The target was a formylmethanofuran dehydrogenase subunit E domain-containing protein from the TACK group of archaea, possibly just one domain of it. Its site consisted mostly of helices and loops, with a little strand.

Target sequence: MEPSKEQVERAVSYHGHYGPFLMLGLKAFLYAKSVLGNVTGCELYTVGRKPYLCTIDGVKAISDCKIDIFDGKSLQLVFYNGDQRVKMTLKPEYLSRYLDRPWDELKKLADEVLEKDVSLLFDIIFLPTSMGG

Starting minibinder, 93 residues: GYEDLSNEELLRLIDYYYERADYARYRDGDEYERLRREYERRGDEAFNELARRVRGRSARIYDRMQYYHQMYRSGGEISAEKFVEELRELLAQ

Computed backbone of the complex, before any changes:
Amino acid sequence: MEPSKEQVERAVSYHGHYGPFLMLGLKAFLYAKSVLGNVTGCELYTVGRKPYLCTIDGVKAISDCKIDIFDGKSLQLVFYNGDQRVKMTLKPEYLSRYLDRPWDELKKLADEVLEKDVSLLFDIIFLPTSMGG
Amino acid sequence: GYEDLSNEELLRLIDYYYERADYARYRDGDEYERLRREYERRGDEAFNELARRVRGRSARIYDRMQYYHQMYRSGGEISAEKFVEELRELLAQ
């Protein structure tokens, strides 16, 4: 599902700046919503500083989902609706490409994130509901 | 106060406070919101002292420092460390 122009504008307005990590959060959330139907929360496993944390605003700009942040080495978002989960891990080559780039490159990189299929950016694992009891 | 610190010491304070403000921004609770605001204030004060030292010396460097600061504080996607490196480069001109 491609973000609408209005959704992108809302995310930029919410965050204050147009950048690749903002767009990664936006696109990851929209994908998760499309496969889960509703997203009640997100566990974010990442480095606790910018630009990694800018991803959060991409999710929060268009949702009320709960976000819990845990220490990690990359950018991994685990969205959930009850027991249904989708785990989205940014591929290492894209993390390297987007991390700490010069100011004048950020718009071009954000545009790239918007244009790419989310399955090209993330390794996506759908975690089925446990029926054990 | 900050007026007694070297440029390098002020840059280290900016890095220190902004990194902690960024961390606190995304945590839940009144204490984290209080810490975020305080760390942002301290970081901004250190930045403003650096900018004051440039003021009158070079309007162009001052304006560029202010632009980078605005971009960082508006959510720009670089680390505090990288922001401080860019300020250091401007101050060396």

Every structure and binding effect described here is a computational prediction, with no measurement behind it.

The binder's first helix lay against target G48, K50, L53, I56 and D57. Its third helix and the following loop faced target H15, H17, G19 to L22, D100 and W103. Each step made one change to the parent sequence, meaning the best design up to that point.

Step 1 was E19G, in the first helix, and the predicted interface bound worse. Binder E19 had only grazed target R49, and glycine made no lasting contact, although binder S79 now leaned on R49. Losing a negative charge near an arginine may have hurt, as may glycine's poor fit in helices. The change was dropped.

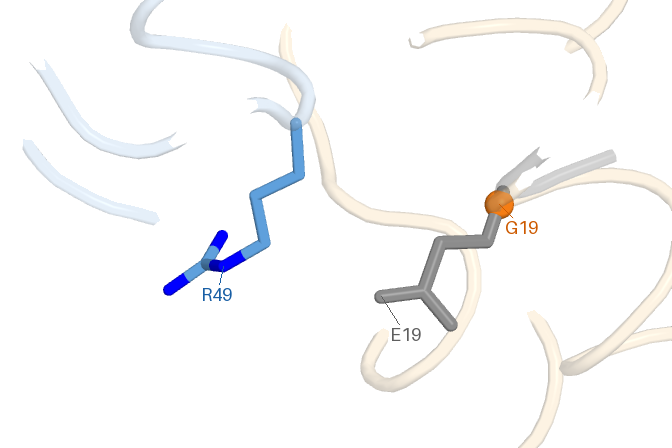
E19G near target R49, with the old side chain gray, the new one orange and target residues blue. Here and below, any dashes link polar atoms that lie close in one sampled model; a bond that most other predictions lack is treated as absent in the text.

Versus the parent sequence, the S79P variant of step 2 was predicted to be a far weaker binder. Serine, in the loop after the third helix, had hydrogen-bonded to target D100 through both backbone and side chain. Proline has neither an amide hydrogen nor a hydroxyl, which may be why the model could not place this variant reliably.

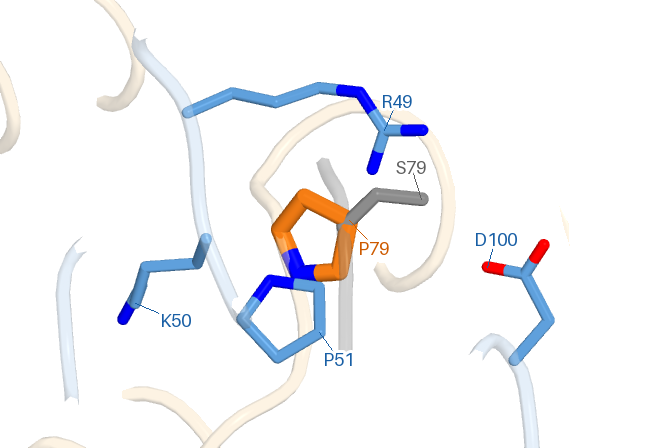
S79P with target R49, K50, P51 and D100.

For E77V, in the same loop, we'd expect binding much weaker than the parent sequence's. Binder E77 had rested against target G19, P20, F21 and C54 while hydrogen-bonding to the backbone of F21 and L22. A carboxylate suits exposed amides at the start of a helix, and valine cannot accept such bonds. No dependable complex emerged from step 3.

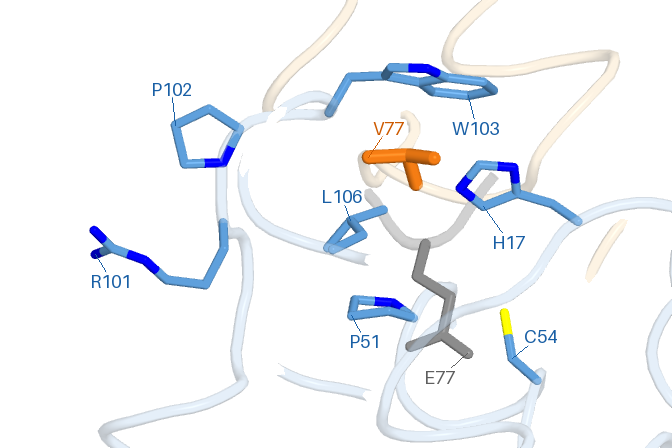
E77V with target H17, P51, C54 and W103.

Following Y72F, in the third helix at step 4, predicted binding was reduced. Phenylalanine preserved the backbone hydrogen bond to target K50 and the packing against K50 and W103. Elsewhere, binder Y23 left target G48 and binder S79 lost its backbone bond to D100, while binder D28 gained a salt bridge to target K60. Removing the hydroxyl may have shifted the fit, but the local contacts did not explain the loss.

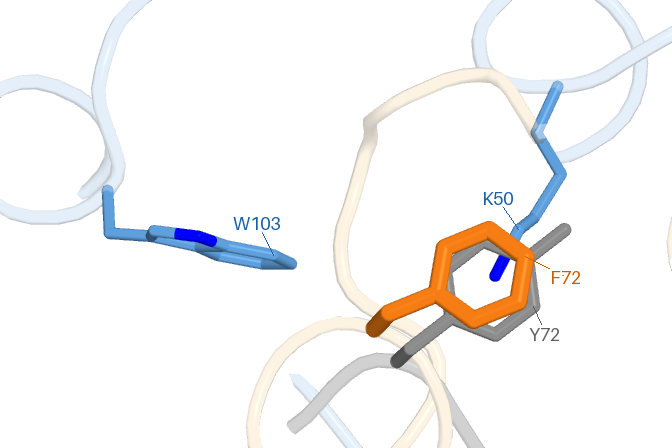
Y72F beside target K50 and W103.

Step 5 was G76L, which on this prediction would make binding about the same. Leucine retained this loop position's backbone bond to target K50 and added contact with H17, W103 and L106. However, binder M71 came away from W103, so the gain and loss may have cancelled. Glycine stayed.

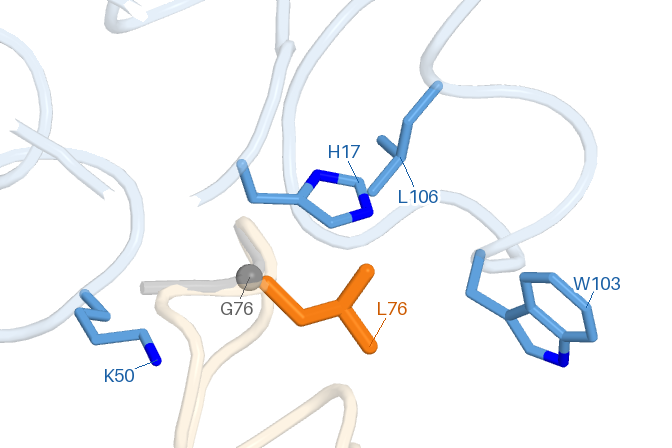
G76L among target H17, K50, W103 and L106.

The Y26R variant of step 6 was modelled as binding far less tightly than the parent sequence. Tyrosine, on the first helix, had covered target L53, I56 and D57 and hydrogen-bonded to D57. Arginine could in principle pair with that aspartate, but it is a poor substitute for a ring on a hydrophobic patch. Its binding mode was left uncertain.

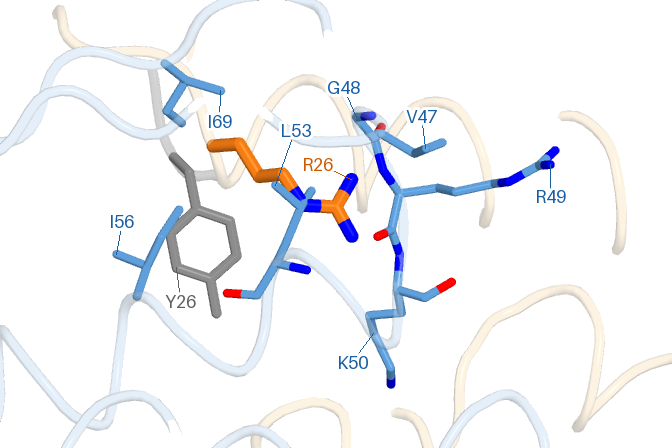
Y26R laid onto the earlier design's pose, with target K50, L53, I56 and I69.

For E77G, at step 7, the computed interface bound much worse. Glycine removed both the carboxylate that met the backbone of target F21 and L22 and the carbons that lay against the surrounding residues, and no convincing pose was found. Together with valine, this suggested that the polar tip mattered.

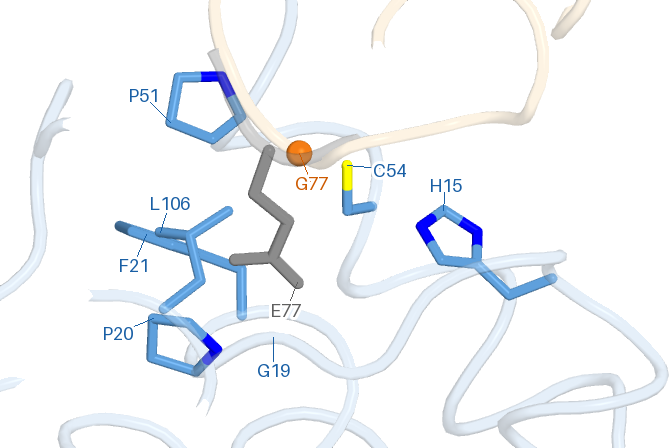
E77G with target G19, P20, F21 and C54.

Step 8 tried R27E, just after the first helix, and the variant was probably a far weaker binder than the parent sequence. Arginine had touched target I69 and hydrogen-bonded to its backbone. Glutamate is shorter and cannot donate a bond to a carbonyl, a plausible reason why the complex could no longer be modelled with confidence.

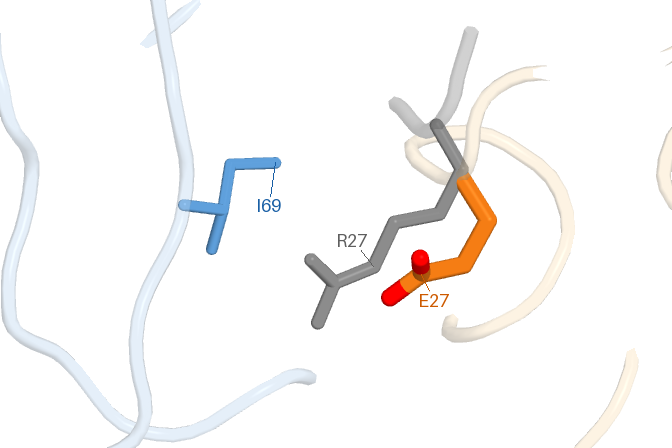
R27E next to target I69.

For M71E, in the third helix at step 9, we'd expect stronger binding than the parent sequence's. Methionine had lain against target H17 and W103. Glutamate still touched W103 and now hydrogen-bonded to H17, while binder E77 picked up contact with target P51. A more specific interaction with the histidine may have helped. This variant became the parent sequence.

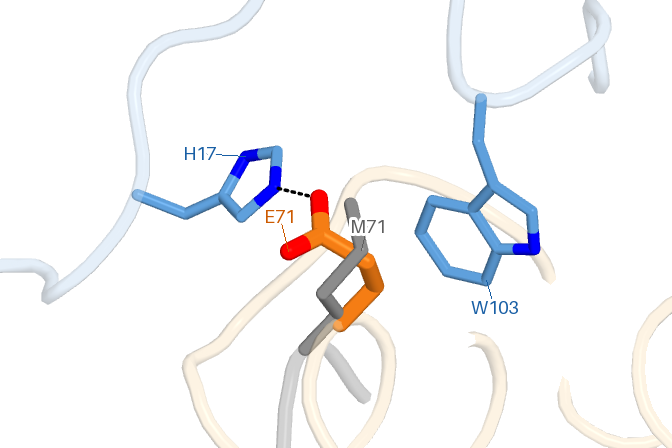
M71E with target H17 and W103.

Following E77D, in step 10, predicted binding was reduced. Aspartate held on to the backbone bonds with target F21 and L22 and even added a hydrogen bond to H15, but it lost contact with P51. Unlike valine and glycine it supported a defined pose, suggesting that the carboxylate anchored the loop and glutamate's extra length improved the fit. Glutamate was retained.

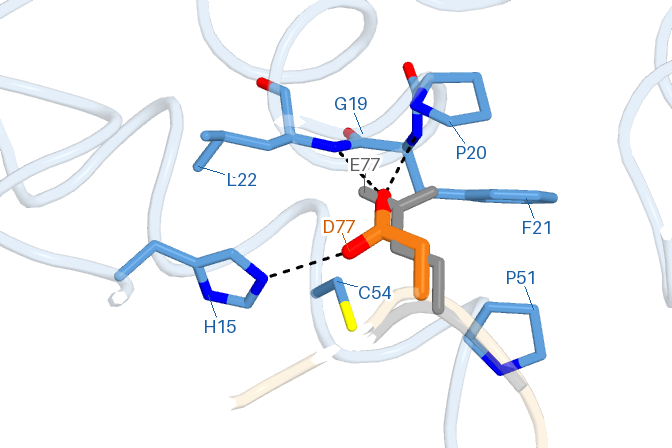
E77D among target H15, G19, P20, F21, L22, P51 and C54.

On the prediction for step 11, Y72W would make binding much weaker. Tryptophan made the same contacts with target K50 and W103 as tyrosine, but binder Y26 lost its hydrogen bond to target D57. That hardly accounted for so large a drop. Both replacement rings disturbed contacts elsewhere, so tyrosine's exact shape or hydroxyl may have helped to seat the binder.

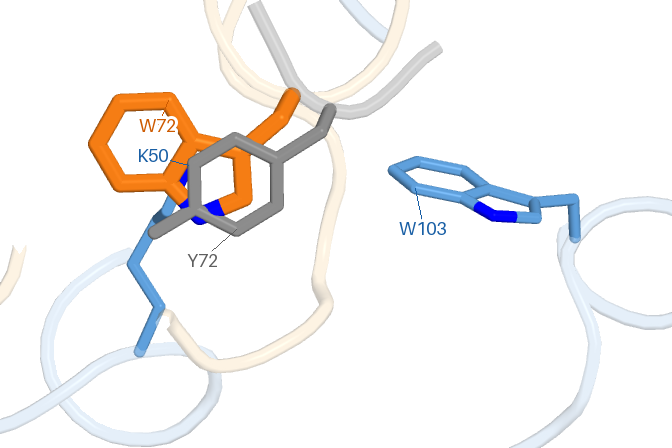
Y72W beside target K50 and W103.

The S74Y variant, step 12, was predicted to bind far less tightly than the parent sequence. Serine, at the end of the third helix, had just brushed target H15, G16 and H17. With tyrosine there was no trustworthy pose, perhaps because a large ring had no room so close to the target's backbone.

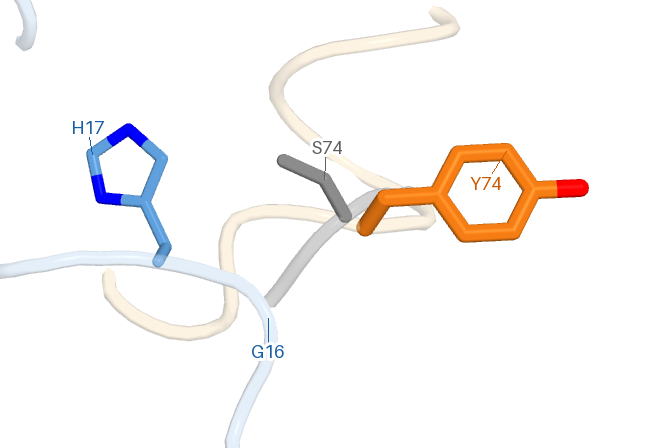
S74Y near target G16 and H17.

For E81V, at step 13, the modelled interface bound about as well as before. Neither side chain at this position in the fourth helix made sustained contact with the target, which fitted the neutral result. The change was not carried forward.

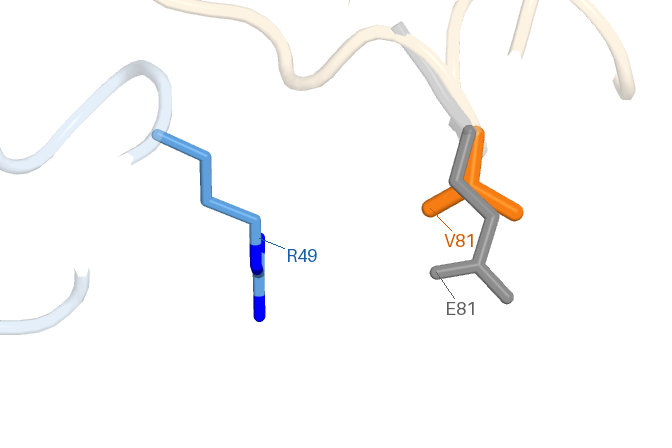
E81V with target R49.

Versus the parent sequence, E77R in step 14 was probably a far weaker binder. It put a longer, positively charged side chain where glutamate had met the backbone of target F21 and L22. Arginine donates hydrogen bonds where an acceptor appeared to be needed, and the model found no reliable placement.

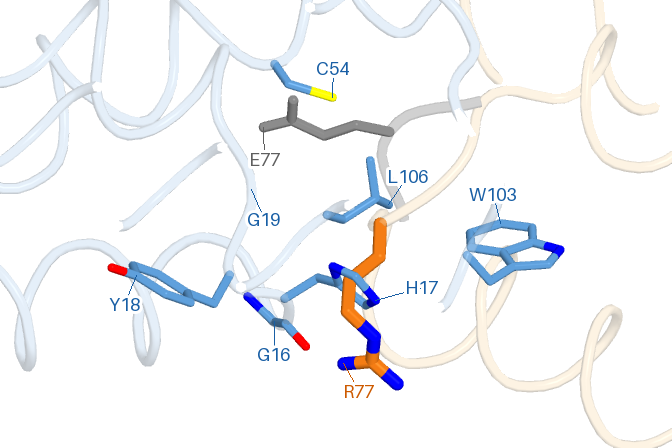
E77R laid onto the earlier design's pose, with target H17, G19, C54 and W103.

For I78W, the loop change in step 15, we'd expect stronger binding than the parent sequence's. Isoleucine had touched only target W103. Tryptophan spanned D100 and W103 and hydrogen-bonded to the backbone of R101. Binder Y72 lost its packing on W103 and binder E86 its hydrogen bond there, but the broad indole and its NH donor apparently more than compensated. I78W joined M71E in the parent sequence.

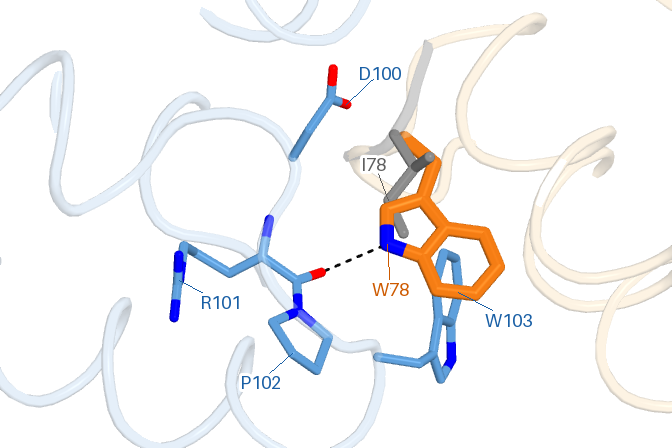
I78W against target D100, R101, P102 and W103.

Following E71F, in step 16, predicted binding was enhanced. Phenylalanine gave up glutamate's hydrogen bond to target H17 but packed against H17, W103 and L106. Binder S74 also formed a backbone-to-backbone bond with H17, while binder Y72 stopped packing on target K50. Since glutamate had improved on methionine, greasiness alone was not the explanation. More likely both engaged H17 better, and the ring also filled the space toward L106. The change was kept.

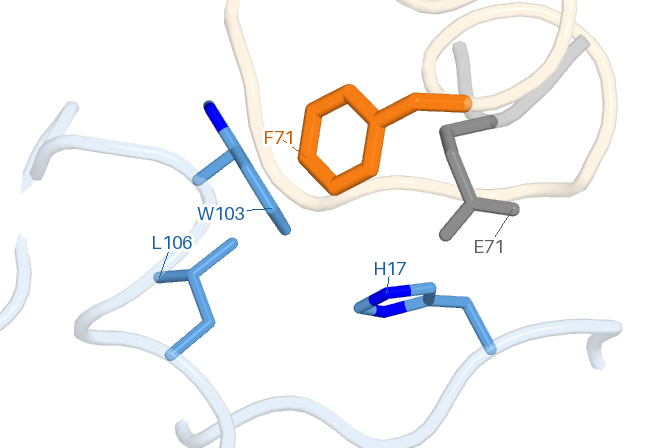
E71F among target H17, W103 and L106.

The best design overall carried M71F and I78W. It had a confidently modelled interface and was predicted to bind far better than the starting minibinder.

Final sequence: GYEDLSNEELLRLIDYYYERADYARYRDGDEYERLRREYERRGDEAFNELARRVRGRSARIYDRMQYYHQFYRSGGEWSAEKFVEELRELLAQ

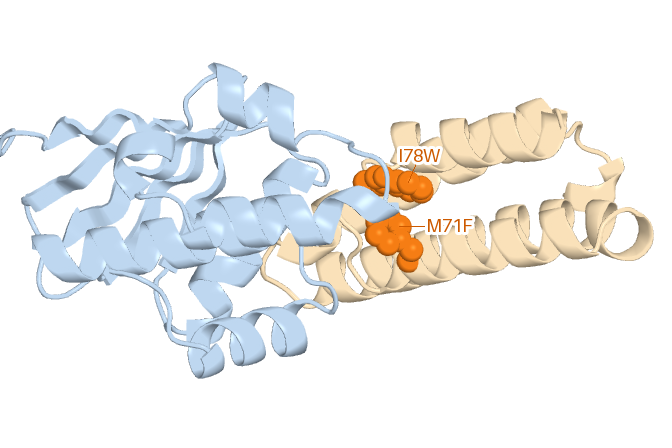
The whole final complex, with the target pale blue, the binder pale orange and the side chains that differ from the start as orange spheres.

For this target, the predictions favored a glutamate at binder position 77, reaching the backbone of target F21 and L22. Aspartate was second best, and valine, glycine and arginine were much poorer. They also favored aromatic side chains around target W103: phenylalanine at binder 71, covering H17 and L106 as well, and tryptophan at 78, bonding to the R101 backbone.

The other preferred binder residues were Y26 over target L53, I56 and D57, R27 by I69, Y72 by K50, and S79 bonding to D100. The things to avoid, on these predictions, were arginine at binder 26, glutamate at 27, glycine at 19, proline at 79, a bulky ring at 74, and phenylalanine or tryptophan at 72. Leucine at 76 and valine at 81 were tolerated but brought no computed gain.